Designing a nanobody against pyruvate formate lyase activating enzyme

The starting design is a nanobody (VHH) modelled against pyruvate formate lyase activating enzyme from Methanosarcinaceae, whose sequence here may cover just one domain. Every structure and effect described is computed, not measured. Residues are numbered sequentially along each chain, not by an antibody scheme.

Target: MDVNFGEVIPISTIDWHGKASVVLFLRGCPFRCPYCHNYEILTVPDMVDVKELEKKIENSLIFVSSVVFSGGEPLAQKNAIMHLASYAKKKKLFVGIHTNGYYPDVVEELMDLGLVDKFFIDVKAPLDDPEMYGKAIGYGKYSVVPDPVDVVEKVRRSLSIITEKGMEYELRTTAIRGFIGEPDDIAKIASSIAPYLSMSSATYVIQQGIPANAMDENMRDIVPFSRDEMLELAGRAHEFVDNVWIRTKEKGNEKVNFESN

Starting design: QVQLQESGGGLVQPGGSLRLSCAASGSSSGLTAVGWYRQDPGKGRELVALIILGQPDFYAGSVKGRFTISRDNAKNTVYLEMSSLKPEDTAVYYCNAAFRNKKKELINFWGQGTQVTVSS

Co-folded model of the target and the binder:
Amino acid sequence: MDVNFGEVIPISTIDWHGKASVVLFLRGCPFRCPYCHNYEILTVPDMVDVKELEKKIENSLIFVSSVVFSGGEPLAQKNAIMHLASYAKKKKLFVGIHTNGYYPDVVEELMDLGLVDKFFIDVKAPLDDPEMYGKAIGYGKYSVVPDPVDVVEKVRRSLSIITEKGMEYELRTTAIRGFIGEPDDIAKIASSIAPYLSMSSATYVIQQGIPANAMDENMRDIVPFSRDEMLELAGRAHEFVDNVWIRTKEKGNEKVNFESN
Amino acid sequence: QVQLQESGGGLVQPGGSLRLSCAASGSSSGLTAVGWYRQDPGKGRELVALIILGQPDFYAGSVKGRFTISRDNAKNTVYLEMSSLKPEDTAVYYCNAAFRNKKKELINFWGQGTQVTVSS
């Protein structure tokens, strides 16, 4: 079995908070988010034997307790993910998946087979605003990008499946000044995901966008939000969601405390 | 090629403190991670704390808030400051240093271990 493979991070403490992980980046994605900083991973194939990825996992076993599948969109390669997640479970590793949520049937199958311990789902714009979602994923500029009406429906289905079956998960949004991530945008996103978070201890993470290497050259001059501005964004999300974290280059992962007393 | 020597273990009462040291000799070129593991007899080694270059330090949940890992580059030494020690912390503590070679392969080296015993 050949896998469209990007790269490995042998040891990471940032891709799954609280664990040390080996991270496998798979190539290919149905989206073309303008802020994506690794255009090559989205469009340039590099097919490798799945056994080489198994070796990369094995090489990290003494350092890590988990594997994280990331990249473009790892669920775009269903057979590869099923194989590698099964391998990881045989090695007694926790399995985490970074996904854009566009493949609810794959999400469901992974859960039904017990092959995933945590999903990290990107919510790129409000789930009730397909036009804004389309902007966030490059719809219209890139012919390969699916219809945003279909995209938001599939992301909702993924979230429903995950929340109804009691899976551990985290929802994430990348905040970029002047694009997706202004305070009102964050409030709208938080409002649209609140039904999926109200019955769990799941985390909503606002990620500081660093667009210096963005695929879209027009984004490369955008100044990232400061940490203080990120805390303000967290306050907007907290209007709808209780458990909010920020992720910044300055301090990494931080749970935001909203109690004034 | 890289040699690691642990020191600082010993017998301490519950609630006490110890500082472990891991002195390294040899090249540090390609250093990726360095840290501490511990092992009870007949069990596998458990990761305790890890410095990963360019990333936040890692602590196992059982030691977070009580242990602090640090590195002195000038002395080529890694430290584990252990406080509020519990009987459950009793183990042989091992230092490990991980490197990426020129082929980007991850290789690692272990020290000989130092015993920590927490007993009243």
């Amino acid at each position: 079995m050949d896998v469209n493979f990007g790269e490995v991070i042998p040891i990471s403490t940032i891709d799954w908070h609280g664990k040390a992980s080996v991270v496998l980046f798979l190539r290919g994605c149905p989206f073309r988010c303008p802020y994506c900083h690794n255009y090559e991973i989205l469009t340039v194939p590099d097919m490798v034997d799945v056994k080489e990825l198994e070796k990369k996992i094995e090489n990290s076993l003494i350092f890590v307790s988990s594997v994280v599948f990331s990249g473009g969109e790892p669920l775009a390669q269903k057979n590869a993910i099923m194989h590698l997640a099964s391998y990881a479970k045989k090695k007694k590793l926790f399995v985490g998946i970074h996904t854009n949520g566009y493949y609810p049937d794959v999400v469901e199958e992974l859960m039904d087979l017990g092959l995933v311990d945590k999903f990290f789902i990107d919510v790129k714009a409000p789930l009730d605003d397909p036009e804004m979602y389309g902007k966030a994923i490059g719809y219209g500029k890139y012919s390969v990008v699916p219809d945003p009406v279909d995209v938001v429906e599939k992301v909702r289905r993924s979230l429903s499946i995950i929340t109804e079956k009691g899976m551990e998960y985290e929802l994430r949004t990348t905040a970029i000044r002047g694009f997706i991530g202004e305070p009102d945008d964050i409030a709208k996103i938080a409002s649209s995901i609140a039904p999926y978070l109200s019955m769990s201890s799941a985390t909503y993470v606002i990620q500081q966008g660093i667009p210096a290497n963005a695929m879209d050259e027009n984004m490369r001059d955008i100044v990232p939000f400061s940490r203080d501005e990120m805390l303000e964004l967290a306050g907007r999300a907290h209007e709808f969601v209780d458990n909010v974290w920020i992720r910044t280059k300055e301090k990494g992962n931080e749970k935001v405390n909203f109690e004034s007393n | 090629q890289v040699q690691l020597q642990e020191s600082g273990g010993g017998l301490v009462q519950p609630g006490g403190s110890l500082r472990l040291s891991c002195a390294a000799s040899g090249s540090s070129s390609g250093l990726t991670a360095v840290g501490w593991y511990r092992q009870d007899p007949g069990k596998g080694r458990e990761l305790v704390a890890l410095i990963i270059l360019g990333q936040p330090d890692f602590y196992a949940g059982s030691v977070k808030g009580r242990f602090t890992i640090s590195r002195d580059n000038a002395k080529n030494t890694v430290y584990l400051e252990m406080s509020s020690l519990k009987p459950e912390d009793t183990a042989v503590y091992y230092c490990n240093a991980a490197f990426r070679n020129k082929k980007k392969e991850l290789i690692n080296f272990w020290g000989q271990g130092t015993q920590v015993t927490v007993s009243s």

The nanobody sits across two stretches of the target: a strand and loop near the N-terminus, and a helical patch around I62 and F63. In the binder's CDR2, I52 rests on target I11 and T13, and Q55 hydrogen bonds to the backbone of both. Binder P56 lies against target I14 and bonds to T13 through its own backbone, while binder F58 covers target T13 and K19.

In CDR3, A98, L106 and N108 gather around target F63. Binder L106 and R100 both meet target P10, and R100 also hydrogen bonds to the backbone of target V8. From the framework, Y37 leans on target I62 and bonds to its backbone. Each mutant carries replacements in the binder and is compared with the current lead, at first this starting design.

1. What's the likely effect of L50->F/L106->F? Prediction: Likely a large loss in binding. In the lead, L50 of CDR2 only grazes target I11, while L106 lies against target P10 and F63. With both leucines enlarged to phenylalanine, the model cannot place the nanobody reliably. Rigid rings may be too bulky here, but either replacement could be responsible. The starting design remains the lead.

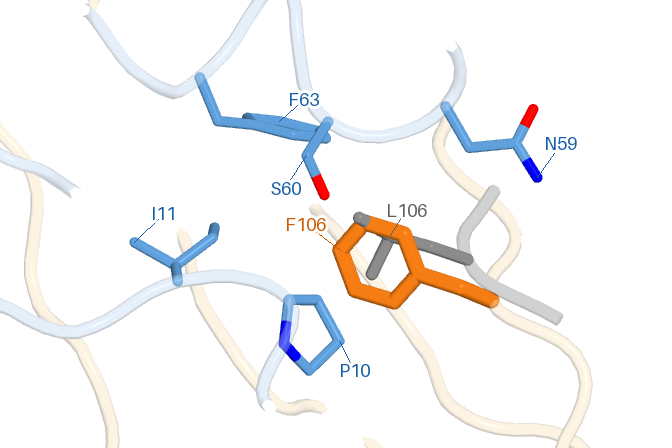
L106->F near target P10, I11, N59, S60 and F63, with the old side chain in gray, the new one in orange and target residues in blue. The close-ups each come from a single predicted structure, whose polar contacts are dashed; the discussion ignores those that don't recur across predictions.

2. How is binding affected by L106->Y/N108->S? Prediction: Negatively, and by a wide margin. Both original residues touch target F63, and L106 also reaches target P10. The mutant has no dependable pose, so its contacts cannot be read. A ring at 106 again accompanies a large drop, though shortening N108 could also matter. Neither replacement is kept.

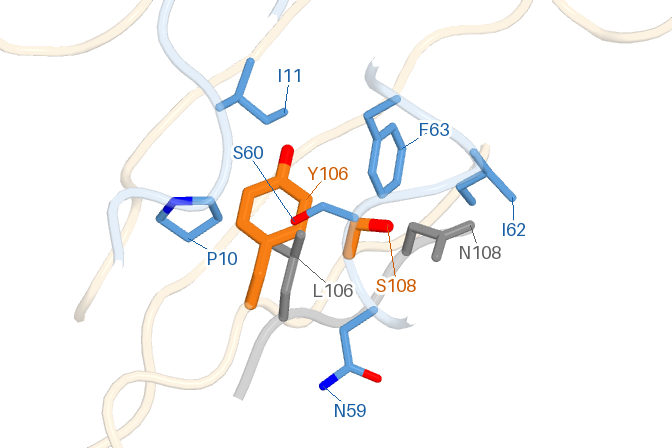
L106->Y/N108->S beside target P10, I11, N59, S60, I62 and F63.

3. Is binding to the target preserved, improved, or reduced following I52->S/R100->I? Prediction: Improved. The small serine at 52 only skims target I11 and T13, where isoleucine sat firmly. Isoleucine at 100 gives up arginine's hydrogen bond to the target V8 backbone and just brushes P10. The new contacts appear elsewhere: binder F58 meets target G18, binder L106 meets target S60, and binder N108 meets target I62. Smaller side chains may let the nanobody settle differently, though neither replacement can be credited alone. This mutant becomes the current lead.

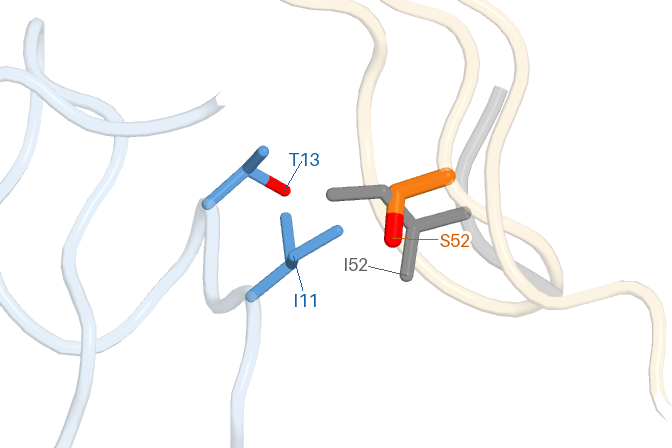
I52->S beside target I11 and T13.

4. What's F58->L/A98->S likely to do to binding? Prediction: Likely diminish it. Leucine at 58 touches the same target residues as phenylalanine, G18, K19 and A20, and serine at 98 still meets target F63. The contacts therefore do not explain the decline. A hydroxyl may be poorly suited to the spot beside the F63 ring, but the two replacements are not separated here. Both are dropped.

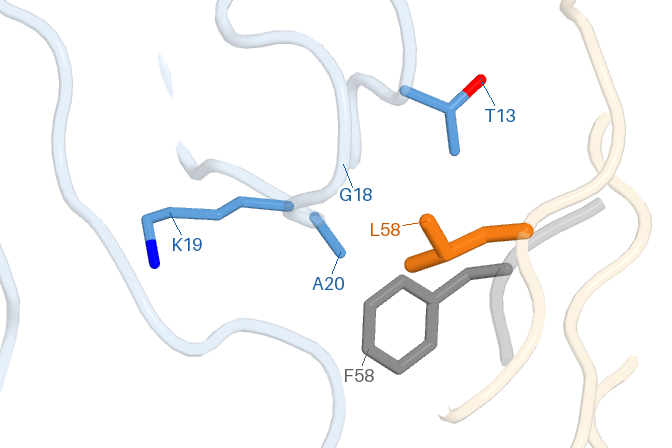
F58->L beside target T13, G18, K19 and A20.

5. Compared with the current lead, does the A98->F version have improved binding to the target? Prediction: No, binding declines sharply. Alanine at 98 sits against target F63, and phenylalanine keeps that contact while also reaching target I11. However, binder Y37 loses both its hydrogen bond and its packing with target I62, and binder Q55 loses touch with target S12. The ring probably props the surfaces apart, so one local gain costs several contacts elsewhere. Alanine stays.

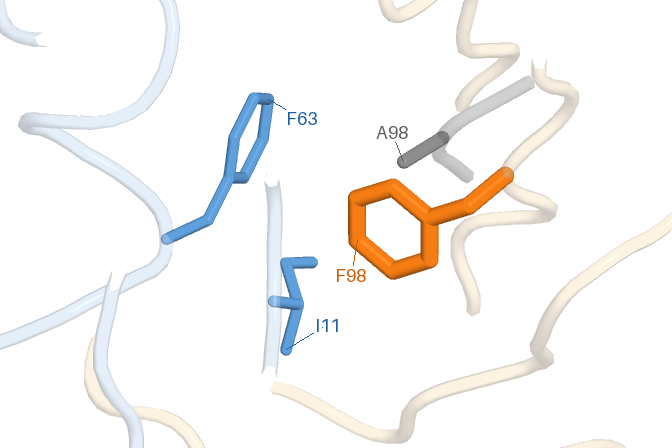
A98->F beside target I11 and F63.

6. What's the likely effect of L50->K? Prediction: Likely a large loss in binding. In the current lead, L50 makes only glancing contact with target I11, T13, A20 and F63, yet with lysine there the model finds no convincing arrangement. These neighbors are mostly nonpolar, and a charge enclosed among them would shed water without gaining a partner. A lightly touching residue can still be hard to replace, and leucine is retained.

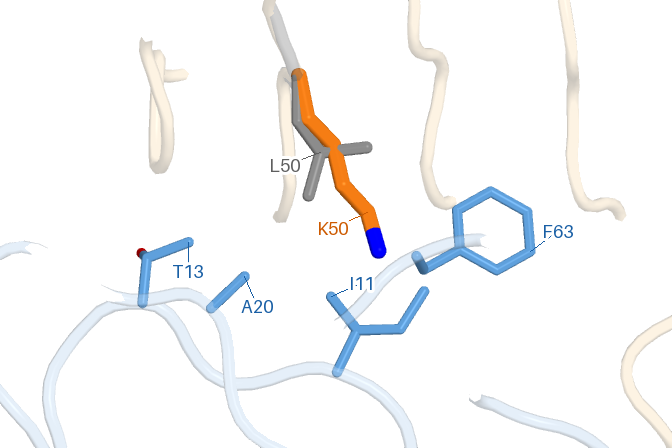
L50->K, laid onto the earlier design's pose, with target I11, T13, A20 and F63.

7. How is binding affected by Q55->E/L106->M? Prediction: Negatively. Glutamine at 55 bonds to the backbone of target I11 and T13 and rests against S12. Glutamate keeps the T13 backbone bond and adds another to that residue, but loses I11 and S12. Unlike glutamine, a charged glutamate cannot donate a hydrogen bond, which may limit how it pairs with a backbone. Methionine at 106 holds on to target F63 and trades P10 and S60 for I11, while binder K104 picks up target V8. Either replacement could account for the decline, and the lead is unchanged.

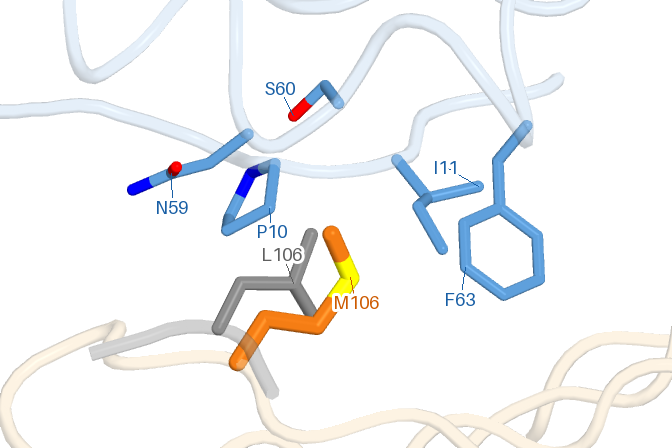
L106->M among target P10, I11, N59, S60 and F63.

8. Is binding to the target preserved, improved, or reduced following L106->T? Prediction: Reduced. Leucine spans target P10, S60 and F63, whereas threonine reaches only F63. Binder N108 also loses target I62, although binder K104 gains target V8. As a lone replacement, this suggests that a shorter, more polar side chain cannot bridge the target's loop and helix. Threonine is not adopted.

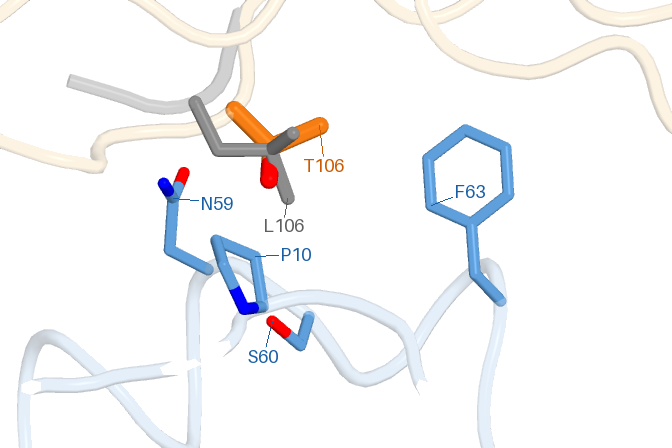
L106->T near target P10, N59, S60 and F63.

9. What's A33->V/L106->I likely to do to binding? Prediction: Likely enhance it. Alanine at 33, in CDR1, hardly reaches target I11, but valine sits against both I11 and F63. Isoleucine at 106 keeps target P10, S60 and F63, adds I11 and N59, and bonds to N59 through its own backbone. Binder K104 gains target V8 and P10, while binder N108 loses target I62. Both new side chains are compact and nonpolar and appear to fill space around target I11 and F63, though their separate shares are unknown. Both pass into the new lead.

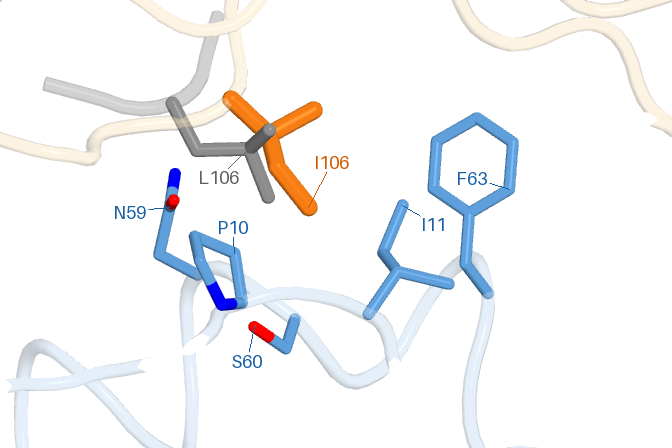
L106->I among target P10, I11, N59, S60 and F63.

10. Compared with the current lead, does the F58->V version have improved binding to the target? Prediction: Yes, binding improves. Valine keeps phenylalanine's contacts with target G18 and K19 and adds T13, and nearby binder P56 now rests on target T13 too. A short, branched side chain may let CDR2 lie closer to this loop. The leucine in mutant 4 brought no such gain, but it is longer and came with a second replacement. Valine is carried forward.

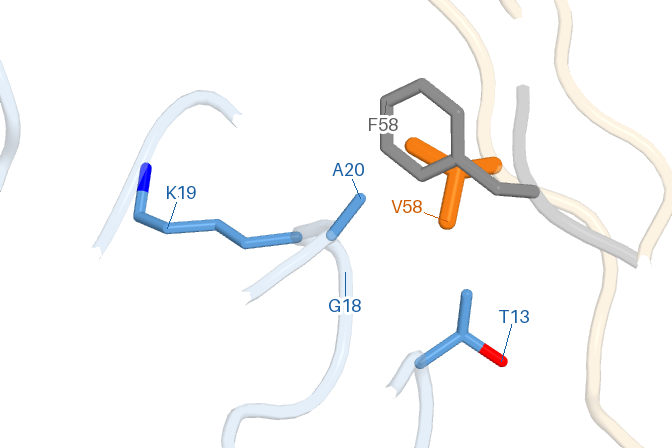
F58->V beside target T13, G18, K19 and A20.

11. What's the likely effect of P56->L/N108->K? Prediction: Likely a large loss in binding. In the lead, P56 lies on target T13 and I14 and bonds to T13 through its backbone, while N108 touches target F63. The mutant yields no trustworthy pose. Removing proline may loosen the shape of CDR2, and lysine brings a charge toward a nonpolar patch, so either could be the cause. Neither is kept.

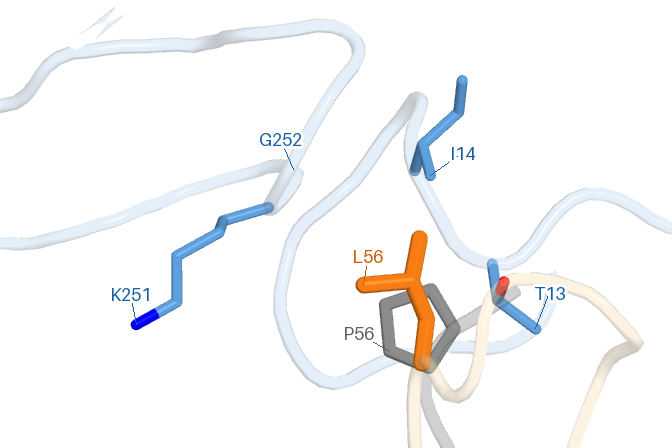
P56->L with target T13, I14, K251 and G252.

12. How is binding affected by K104->G? Prediction: Negatively, and strongly so. This CDR3 lysine forms a salt bridge with target E7 and lays its hydrocarbon stem against target V8 and P10. Glycine leaves only a faint touch on P10. The drop probably reflects losing both the charge pair and the packing, perhaps along with a floppier loop. Lysine stays.

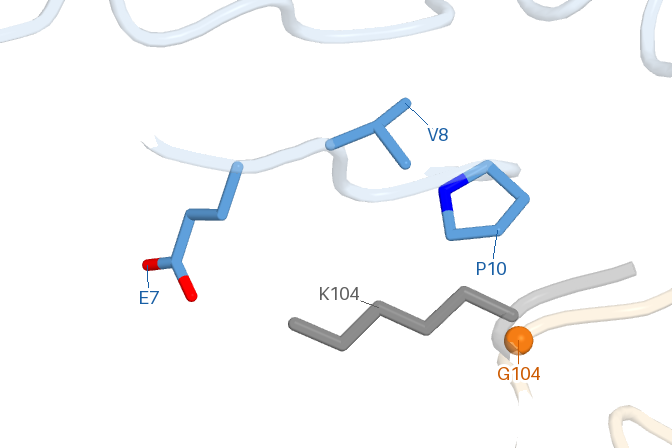
K104->G near target E7, V8 and P10.

13. Is binding to the target preserved, improved, or reduced following L50->S? Prediction: Greatly reduced. By now L50 sits directly against target F63, and with serine the model cannot settle on a binding mode. A small polar residue probably leaves a gap beside that ring. Together with the lysine result, and less directly the paired phenylalanine, this points to a need for a medium-sized nonpolar side chain. The lead keeps its leucine.

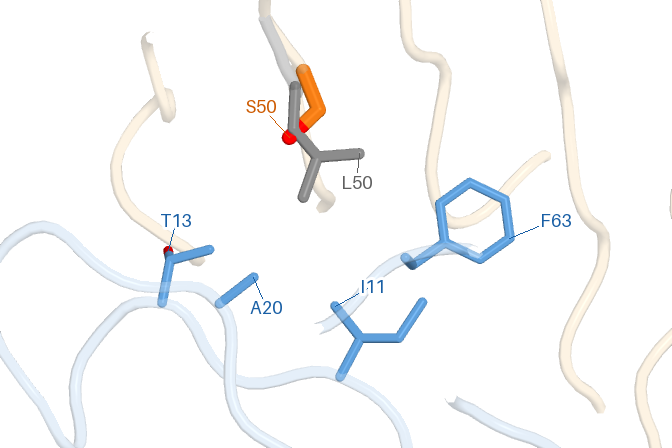
L50->S, laid onto the earlier design's pose, with target I11, T13, A20 and F63.

14. What's N108->R likely to do to binding? Prediction: Likely diminish it greatly. Arginine keeps asparagine's contact with target F63, adds I62 and hydrogen bonds to the backbone of target N59. Meanwhile, binder L50 loses its hold on target F63. The contacts alone do not clearly explain so large a drop, but a long charged side chain may disturb the fit around that ring. Asparagine is retained.

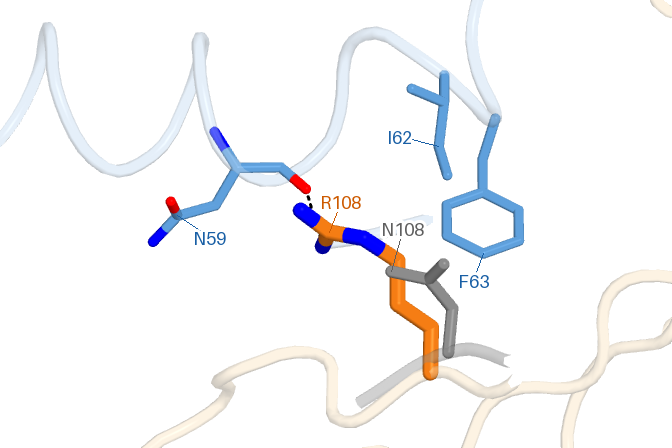
N108->R beside target N59, I62 and F63.

The best design overall is mutant 10, which carries A33->V/I52->S/F58->V/R100->I/L106->I. Its interface is modelled with confidence, and its predicted binding is far better than that of the starting design.

Final design: QVQLQESGGGLVQPGGSLRLSCAASGSSSGLTVVGWYRQDPGKGRELVALISLGQPDVYAGSVKGRFTISRDNAKNTVYLEMSSLKPEDTAVYYCNAAFINKKKEIINFWGQGTQVTVSS

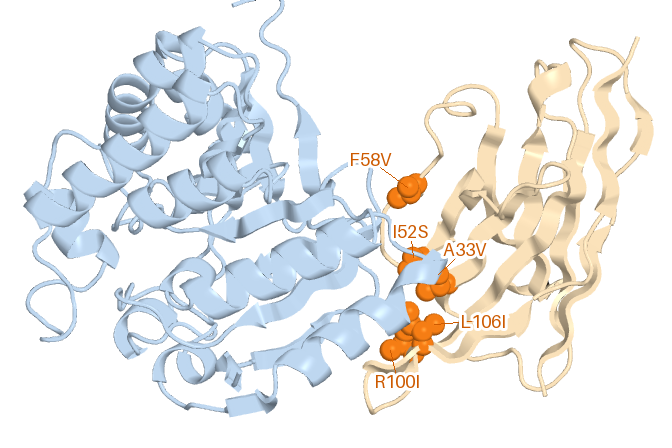
The whole final complex, with the target in pale blue, the binder in pale orange and the side chains that differ from the start as orange spheres.

The predictions favor a close, largely nonpolar fit around target F63 and I11. Binder V33, L50, N96, A98, I106 and N108 surround F63, with V33 and I106 also reaching I11, and I106 extending to target P10 and S60. The preferred side chains are leucine at 50, tiny alanine at 98, neutral asparagine at 108, and, as a pair, valine at 33 and isoleucine at 106. Next door, framework Y37 and W110 hold target I62.

Along the target's strand and loop, the predictions favor glutamine at binder position 55 for backbone hydrogen bonds, proline at 56 against target T13 and I14, and a compact valine at 58. Lysine at 104 supplies both a charge for target E7 and a stem for V8 and P10. Serine at 52 and isoleucine at 100 are favored together, despite giving up direct contacts.

The predictions disfavor charged or small polar residues at binder position 50, a ring at 98, threonine at 106, arginine at 108 and loss of the side chain at 104. Rings at 50 and 106 also look unfavorable, though they appear only in paired replacements. An added contact is best judged by what happens to the rest of the interface.